# Substitutions in a nanobody against a VapC ribonuclease

The target was a VapC toxin family PIN domain ribonuclease from unclassified Elusimicrobiota.

Target sequence: MEIIFVDTSAMYAYFDKSDNEHAITISQIQEIQIPLVTTNYVIDETITLLARNLGTHLAYKIGTDLLNEYFAKIIRVSLDDEKNALEILHKYSDKKFSFTDCISFAIMEKMKIKSAFSFDEHFKQYGKFIIIP

Starting nanobody, numbered sequentially along the chain: EVQLVESGGGLVQPGGSLRLSCAASGYTFDDYNYGWYRQAPGKGREFVAAIFRSGTTYYADSVKGRFTISRDNSKNTVYLQMNSLRAEDTAVYYCAARNFSDFRRTYWGQGTQVTVSS

Here is the predicted structure of the unmutated complex.
């Protein structure tokens, strides 16, 4: 299945016009013809950051679009997914992966997603996916 | 099954204005984000503007402050107000209906020509 995972760094950059990566993210995502997916953990982080940095009014509007899946399909993380993510966290204990990163890696591996749209260096450090841009 | 018909293109002088319209048909108008794209001769199609159902809008840097996208859900219509037009804005402008989570392809209109010339 040809799909692209979008992490917090890329999703946030799309919606925050002041983000240093905003222009390239807009340009590249708007040209993508392949469906975008993410997790409810990424949605949580993104809405939280939007509310903190851009205020609750704008975060509500963007969060509504996100929760209605107008931007990306939301994979709902299961308990088994969380346990698998903990194993990744343990295995890469010398890295500084967040739990959300480990969730993303576990979901991508489970669903055989090969590509991620991310500016987070941790996705490159994990070393198992094609990283866009 | 979205069908998109653009109108409002034409010839305009530099510094002028034009308003493009995109009439969408289908009961799923509200299920899509809408955008405008353009293709100049000898170039690839490039993003211009997008509007989400919530009303949030996003623009390419090249049109910042000059173009405004809007939507009227009651009329199933998307607009692009283009002000301070420049020669480099000359292109065929396409309306698109997109949902990035949907496995269905982007739906495109047939395009409307905008020419900015003295």

Nothing was measured experimentally; all structures and effects on binding were predicted by a model.

## 1. N33Q/F103Y

The complex bearing N33Q/F103Y was predicted to be looser than that of the starting design, which remained the template. In the binder, Asn33 of CDR1 had hydrogen-bonded to the backbone of target Tyr70, while Phe103 of CDR3 lay against target Met1 and Pro35. The variant could not be placed reliably. A longer amide may have spoiled the bond geometry, or the added hydroxyl may have suited the nonpolar patch poorly.

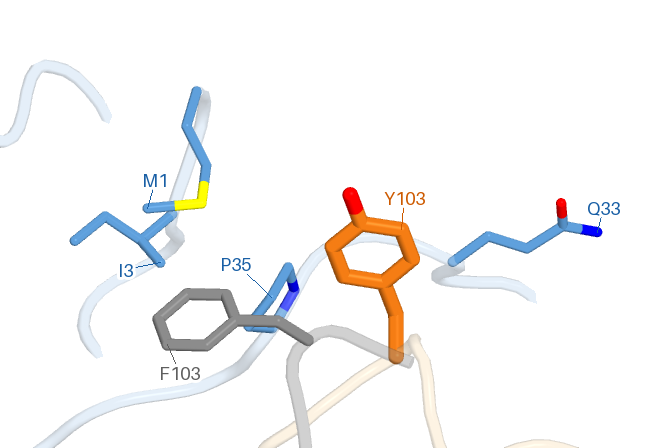
F103Y near target Met1, Ile3, Gln33 and Pro35, with the old side chain gray, the new one orange and target residues blue. Here and below, any dashes link polar atoms that lie close in one sampled model; the discussion ignores those that don't recur across predictions.

## 2. F52S/R98H

With F52S/R98H, predicted binding fell sharply, and no dependable bound arrangement emerged. Phe52 in CDR2 had rested on target Tyr14, Phe15, Asp65, Tyr70 and Phe71, and Arg98 in CDR3 had hydrogen-bonded to the target backbone at Gln30 and Ile32. Serine probably left the largely aromatic patch uncovered, while histidine lacked the reach of arginine. Their effects could not be separated.

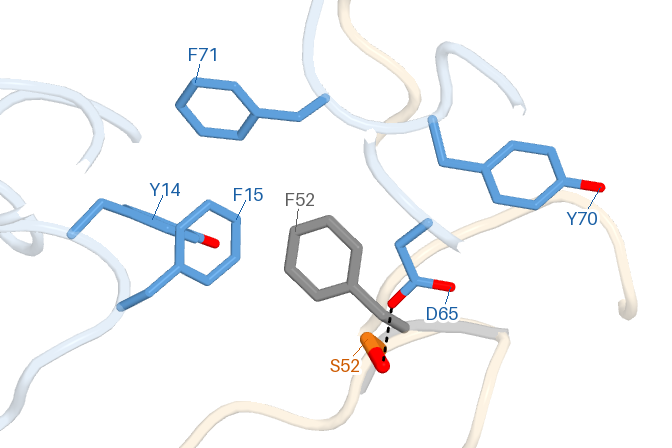
F52S among target Tyr14, Phe15, Asp65, Tyr70 and Phe71.

## 3. R53W/Y58R

According to the model, R53W/Y58R moved binding far below that of the template. In CDR2, Arg53 had touched target Tyr70, and Tyr58 had spread across target Tyr14, Phe15, Lys17, His22 and Ile26. The variant's position was uncertain, but exchanging a ring for a positive charge near target Lys17 was a plausible cost, as was the bulk of the new tryptophan.

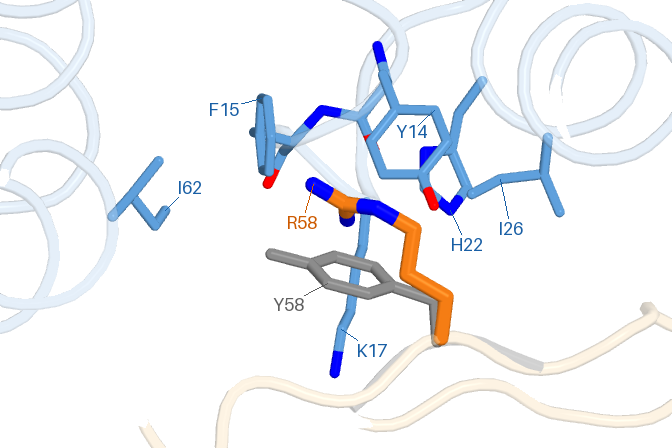
Y58R, overlaid on the template's pose, with target Tyr14, Phe15, Lys17, His22 and Ile26.

## 4. D30I/S101L

The predicted change in binding for D30I/S101L was a large decrease. Asp30 in CDR1 had only grazed target Tyr70, whereas Ser101 in CDR3 had hydrogen-bonded to the backbone of target Glu69 and fitted against Ala72 and Lys73. Leucine may have been too large for that space, although no trustworthy pose was obtained and D30I could have contributed.

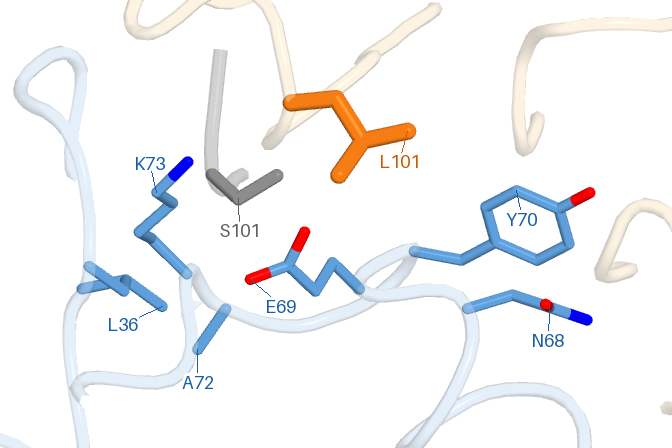
S101L beside target Glu69, Ala72 and Lys73.

## 5. D31N/F52W

In a word, the prediction for D31N/F52W was better, and this variant became the template. Binder Trp52 kept the phenylalanine's contacts with target Tyr14, Phe15, Asp65, Tyr70 and Phe71 and added a hydrogen bond to Tyr14. Position 31 in CDR1 merely brushed target Tyr70 before and after. The indole, a broad ring with a hydrogen-bond donor, was thus the likelier contributor, though it was not tested alone.

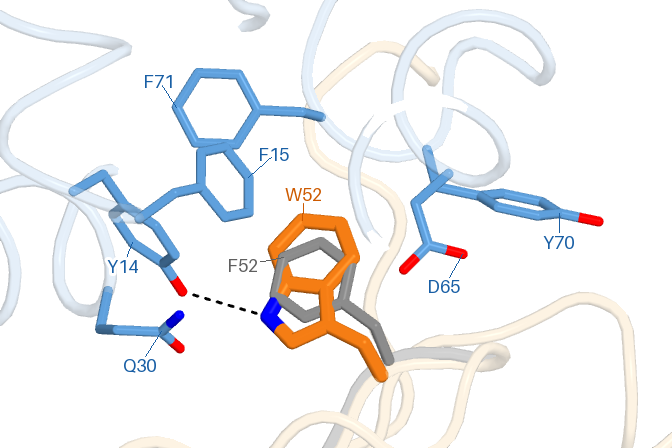
F52W among target Tyr14, Phe15, Asp65, Tyr70 and Phe71.

## 6. F100A

The complex carrying F100A was expected to be far looser than that of the new template. Phe100 in CDR3 had nestled against target Ile29, Gln30, Leu36 and Phe71, with main-chain hydrogen bonds to Leu36 and Tyr70. Alanine could in principle make those bonds, yet the binder lost its well-defined placement. This single substitution suggested that the ring's packing held the loop in position.

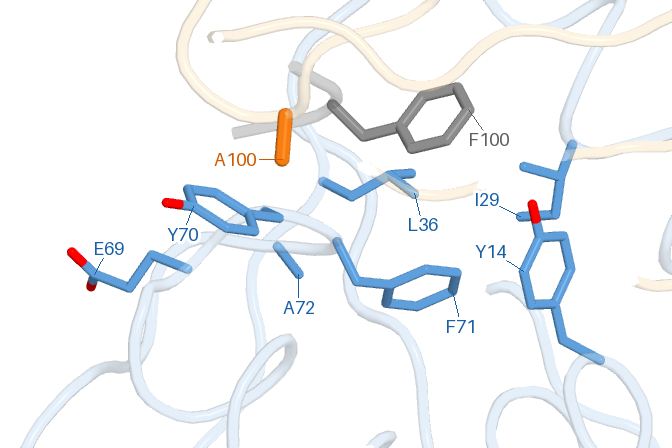
F100A with target Ile29, Leu36, Tyr70 and Phe71.

## 7. N99I/T106E

With N99I/T106E, predicted binding stayed about the same, and neither CDR3 substitution was kept. Binder Ile99 leaned on target Tyr70 as asparagine had, suggesting that the amide was dispensable. Binder Glu106 gave up the threonine's faint contact with target Gln33, and binder Phe103 parted from target Met1, without evident net cost.

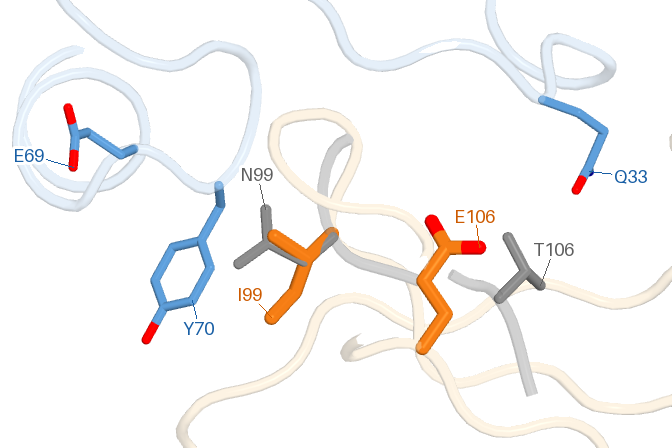
N99I/T106E with target Gln33, Glu69 and Tyr70.

## 8. N33D/F100T

The model placed binding after N33D/F100T far below the template and found no convincing pose. Threonine at binder position 100 probably could not replace the ring against target Leu36 and Phe71, consistent with F100A. Aspartate at binder position 33 also lacked the amide donor suited to the backbone of target Tyr70, which may have added to the loss.

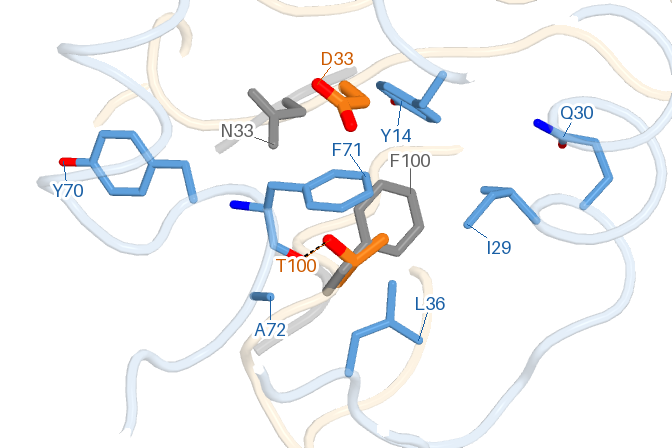
N33D/F100T near target Gln30, Leu36, Tyr70 and Phe71.

## 9. T57I/F100P

For T57I/F100P, the computed effect on binding was a large decrease, with the bound geometry left unresolved. Proline removed both the ring and the backbone NH at binder position 100, probably disrupting its packing and its pairing with the target main chain. Thr57 in CDR2 had bonded to target Lys17 through its own backbone, which isoleucine could in principle still do.

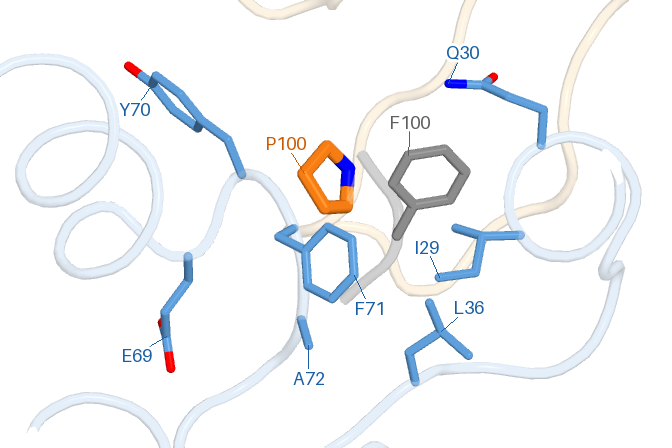
F100P with target Ile29, Gln30, Leu36, Tyr70 and Phe71.

## 10. T56L/F103L

Put briefly, T56L/F103L was predicted to be better, and both substitutions entered the template. In CDR2, Thr56 had contacted target Lys61, whereas Leu56 reached Leu58 and Ile62 on the same target helix, a good chemical match for an aliphatic side chain. Binder Leu103 retained target Pro35 but relinquished Met1. The new hydrophobic packing offered a plausible explanation, although either substitution could have helped.

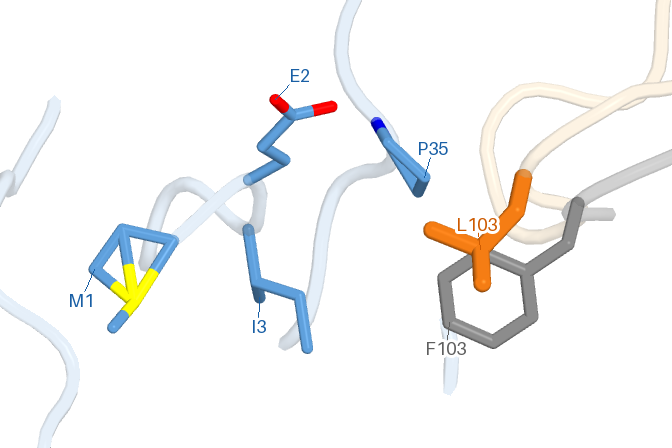
F103L beside target Met1, Glu2, Ile3 and Pro35.

## 11. W52L/R98I

The complex formed with W52L/R98I was modelled as much looser. Binder Leu52 retained only target Phe15 from the aromatic patch and lost the hydrogen bond to Tyr14. Binder Ile98, having no side-chain donor, lost the bonds to the backbone of target Gln30 and Ile32.

Elsewhere, binder Ser54 lost its bond to target Asp65, and binder Tyr58 left target Phe15. A new salt bridge from binder Arg53 to target Asp65, and closer contact between binder Asn31 and target Tyr70, evidently did not compensate.

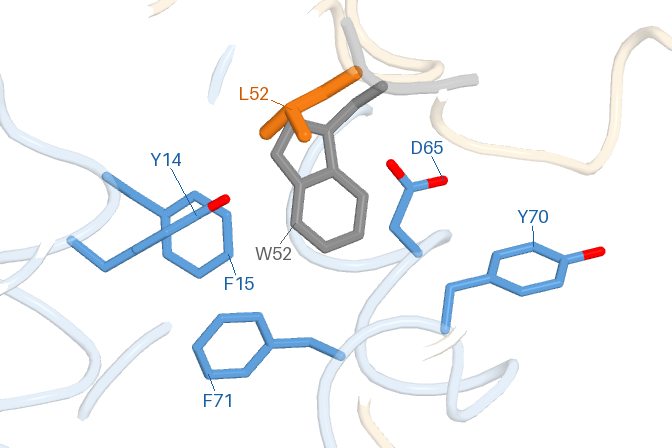
W52L among target Tyr14, Phe15, Asp65, Tyr70 and Phe71.

## 12. N33S/Y59V

Predicted binding went down with N33S/Y59V. Binder Asn33 had no persistent target contact in this template, and neither did serine. Tyr59 in CDR2 had only skimmed target Ile26, and valine made no lasting contact. These small differences did not explain the decline.

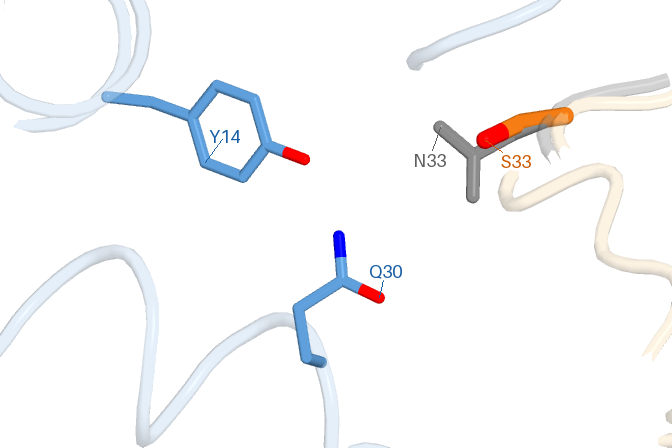
N33S near target Tyr14 and Gln30.

## 13. S101A/T106S

In the model, S101A/T106S moved binding upward, and the pair was carried forward. Binder Ala101 stayed against target Ala72 and Lys73 despite losing the hydrogen bond to the Glu69 backbone. Binder position 106 made no stable contact in either form. Together with the S101L variant, this suggested that small size mattered more than the hydroxyl at position 101, although no new contact accounted for the gain.

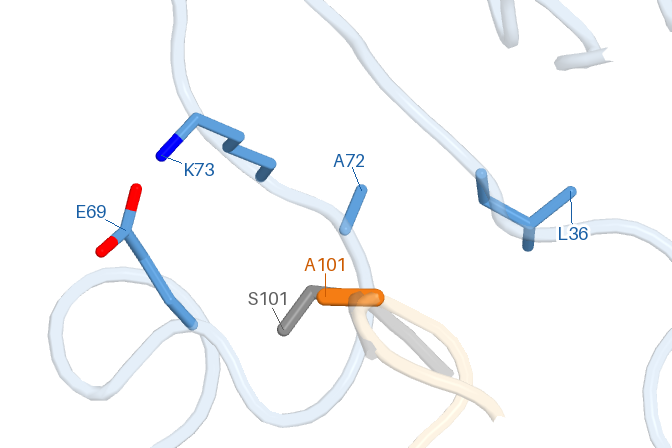
S101A beside target Leu36, Glu69, Ala72 and Lys73.

## 14. S54D/N99D

The expected change in binding for S54D/N99D was a steep decrease, and the variant had no reliable placement. Ser54 in CDR2 had touched target Lys61 and hydrogen-bonded to Asp65, so aspartate probably replaced a donor with a repelling charge. Binder Asp99 may also have been costly to shield from water against target Tyr70, where uncharged residues had been tolerated.

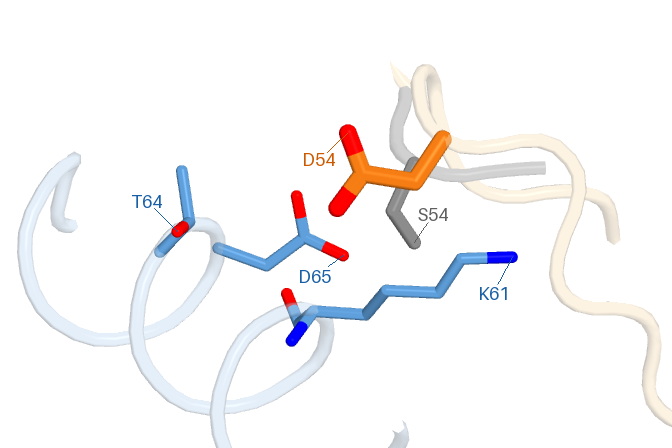
S54D, overlaid on the template's pose, with target Lys61, Thr64 and Asp65.

## 15. T57D

The one-word prediction for T57D was better, and it became the template. Binder Asp57 preserved the backbone hydrogen bond to target Lys17 and added a salt bridge with that loop residue. Nearby, binder Ser54 gained a backbone bond to target Asp65, and binder Leu56 reached target Lys61. The improvement belonged to this substitution alone, probably through charge pairing that also settled CDR2.

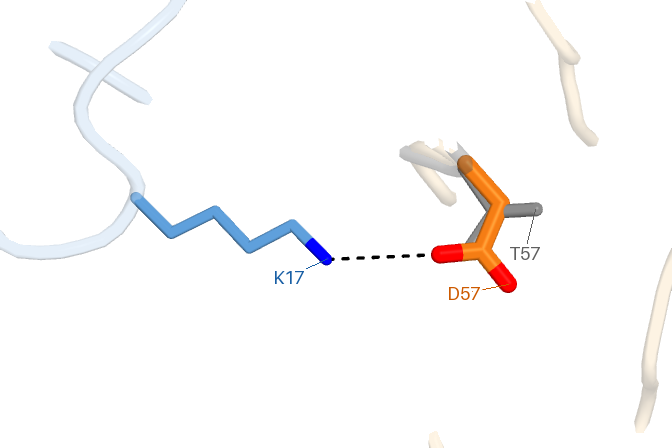
T57D beside target Lys17.

## 16. Y58H/N99R

The complex bearing Y58H/N99R was predicted to be far looser than the template's. Binder His58 kept target Tyr14 and Ile26 but lost Phe15, Lys17 and His22, including the tyrosine's hydrogen bond to the Phe15 backbone. Binder Arg99 scarcely reached target Tyr70, and binder Ser54 lost its bonds to target Asp65. Scattered gains, including a bond from binder Asn31 to target Tyr70, were insufficient. The smaller ring probably covered its patch poorly, though arginine may have shared responsibility.

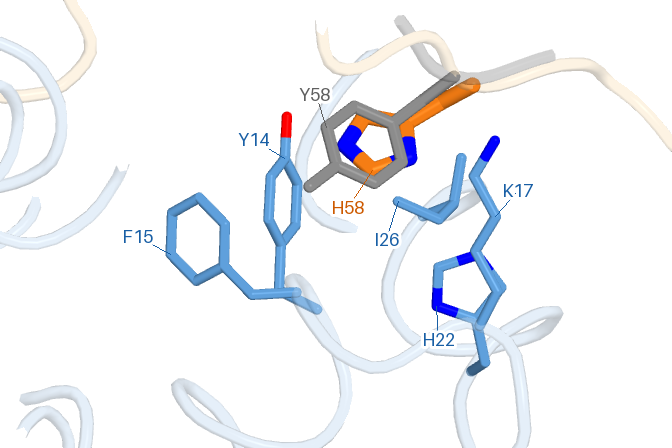
Y58H with target Tyr14, Phe15, Lys17, His22 and Ile26.

## 17. L56I/F100L

With L56I/F100L, computed binding dropped steeply. Binder Ile56 still met target Leu58, Lys61 and Ile62, although neighbouring Ser54 lost its backbone bond to target Asp65. Binder Leu100 preserved its main-chain bonds and its contact with target Phe71 but lost the packing against Gln30, Ile32 and Leu36. This suggested that hydrophobicity without the ring's breadth was insufficient, though the substitutions were not separated.

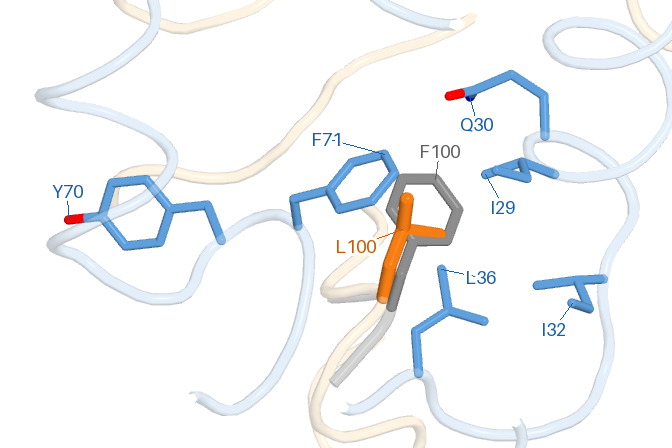
F100L with target Gln30, Ile32, Leu36, Tyr70 and Phe71.

## 18. Y32L/L103M

According to the model, Y32L/L103M shifted binding downward, and the template was retained. Leu32 in CDR1 still lay against target Tyr70, while binder Met103 added target Ile32 to the leucine's contacts with Gln33, Ile34 and Pro35. However, binder Ser54 lost its bonds to target Asp65, and binder Leu56 left target Lys61. The cost may therefore have arisen indirectly, through a shift of CDR2.

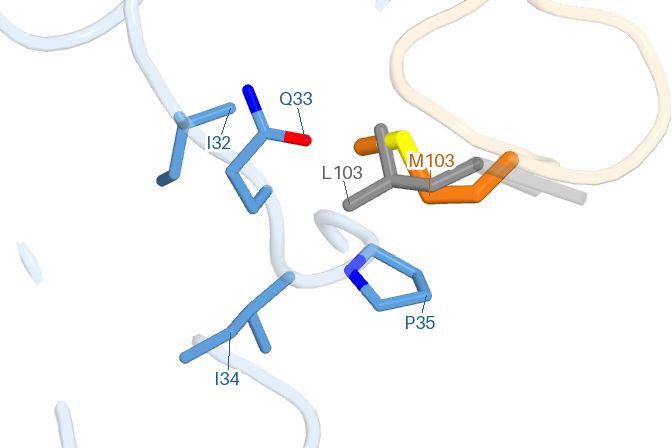
L103M along target Ile32, Gln33, Ile34 and Pro35.

## The final design and the target's preferences

The best design was variant 15, which carried D31N/F52W/T56L/T57D/S101A/F103L/T106S. It was predicted to bind far better than the starting nanobody, and its interface was modelled with confidence.

Final sequence: EVQLVESGGGLVQPGGSLRLSCAASGYTFDNYNYGWYRQAPGKGREFVAAIWRSGLDYYADSVKGRFTISRDNSKNTVYLQMNSLRAEDTAVYYCAARNFADLRRSYWGQGTQVTVSS

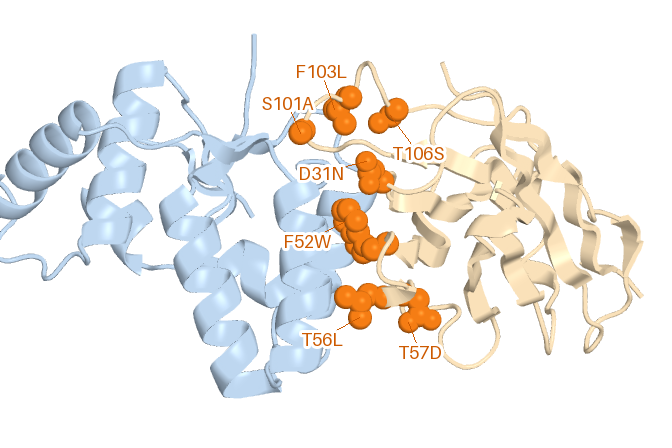
The final complex, with the target pale blue, the binder pale orange and side chains that differ from the start as orange spheres.

The predictions favored an interface carried by large aromatic residues of the binder: Trp52 on the target patch of Tyr14, Phe15, Tyr70 and Phe71; Tyr58 across target Phe15, His22 and Ile26; and Phe100 against target Leu36 and Phe71. Only for Phe100 was this shown by a single substitution. Binder Arg98 supplied long-reaching donors to the target backbone, while framework Tyr37 and Phe47, which were never varied, engaged target Gln30 and Glu31.

Around this core, the favored binder had a small donor at position 54 facing target Asp65, leucine at 56 against the target helix, and an acid at 57 paired with target Lys17. In CDR3 it had an uncharged residue at 99, a small one at 101 and leucine at 103. With the caution that most substitutions came in pairs, the predictions argued against shrinking the aromatic anchors, replacing Asn33 or Arg98, introducing charge at 54 or 99, or adding bulk at 101.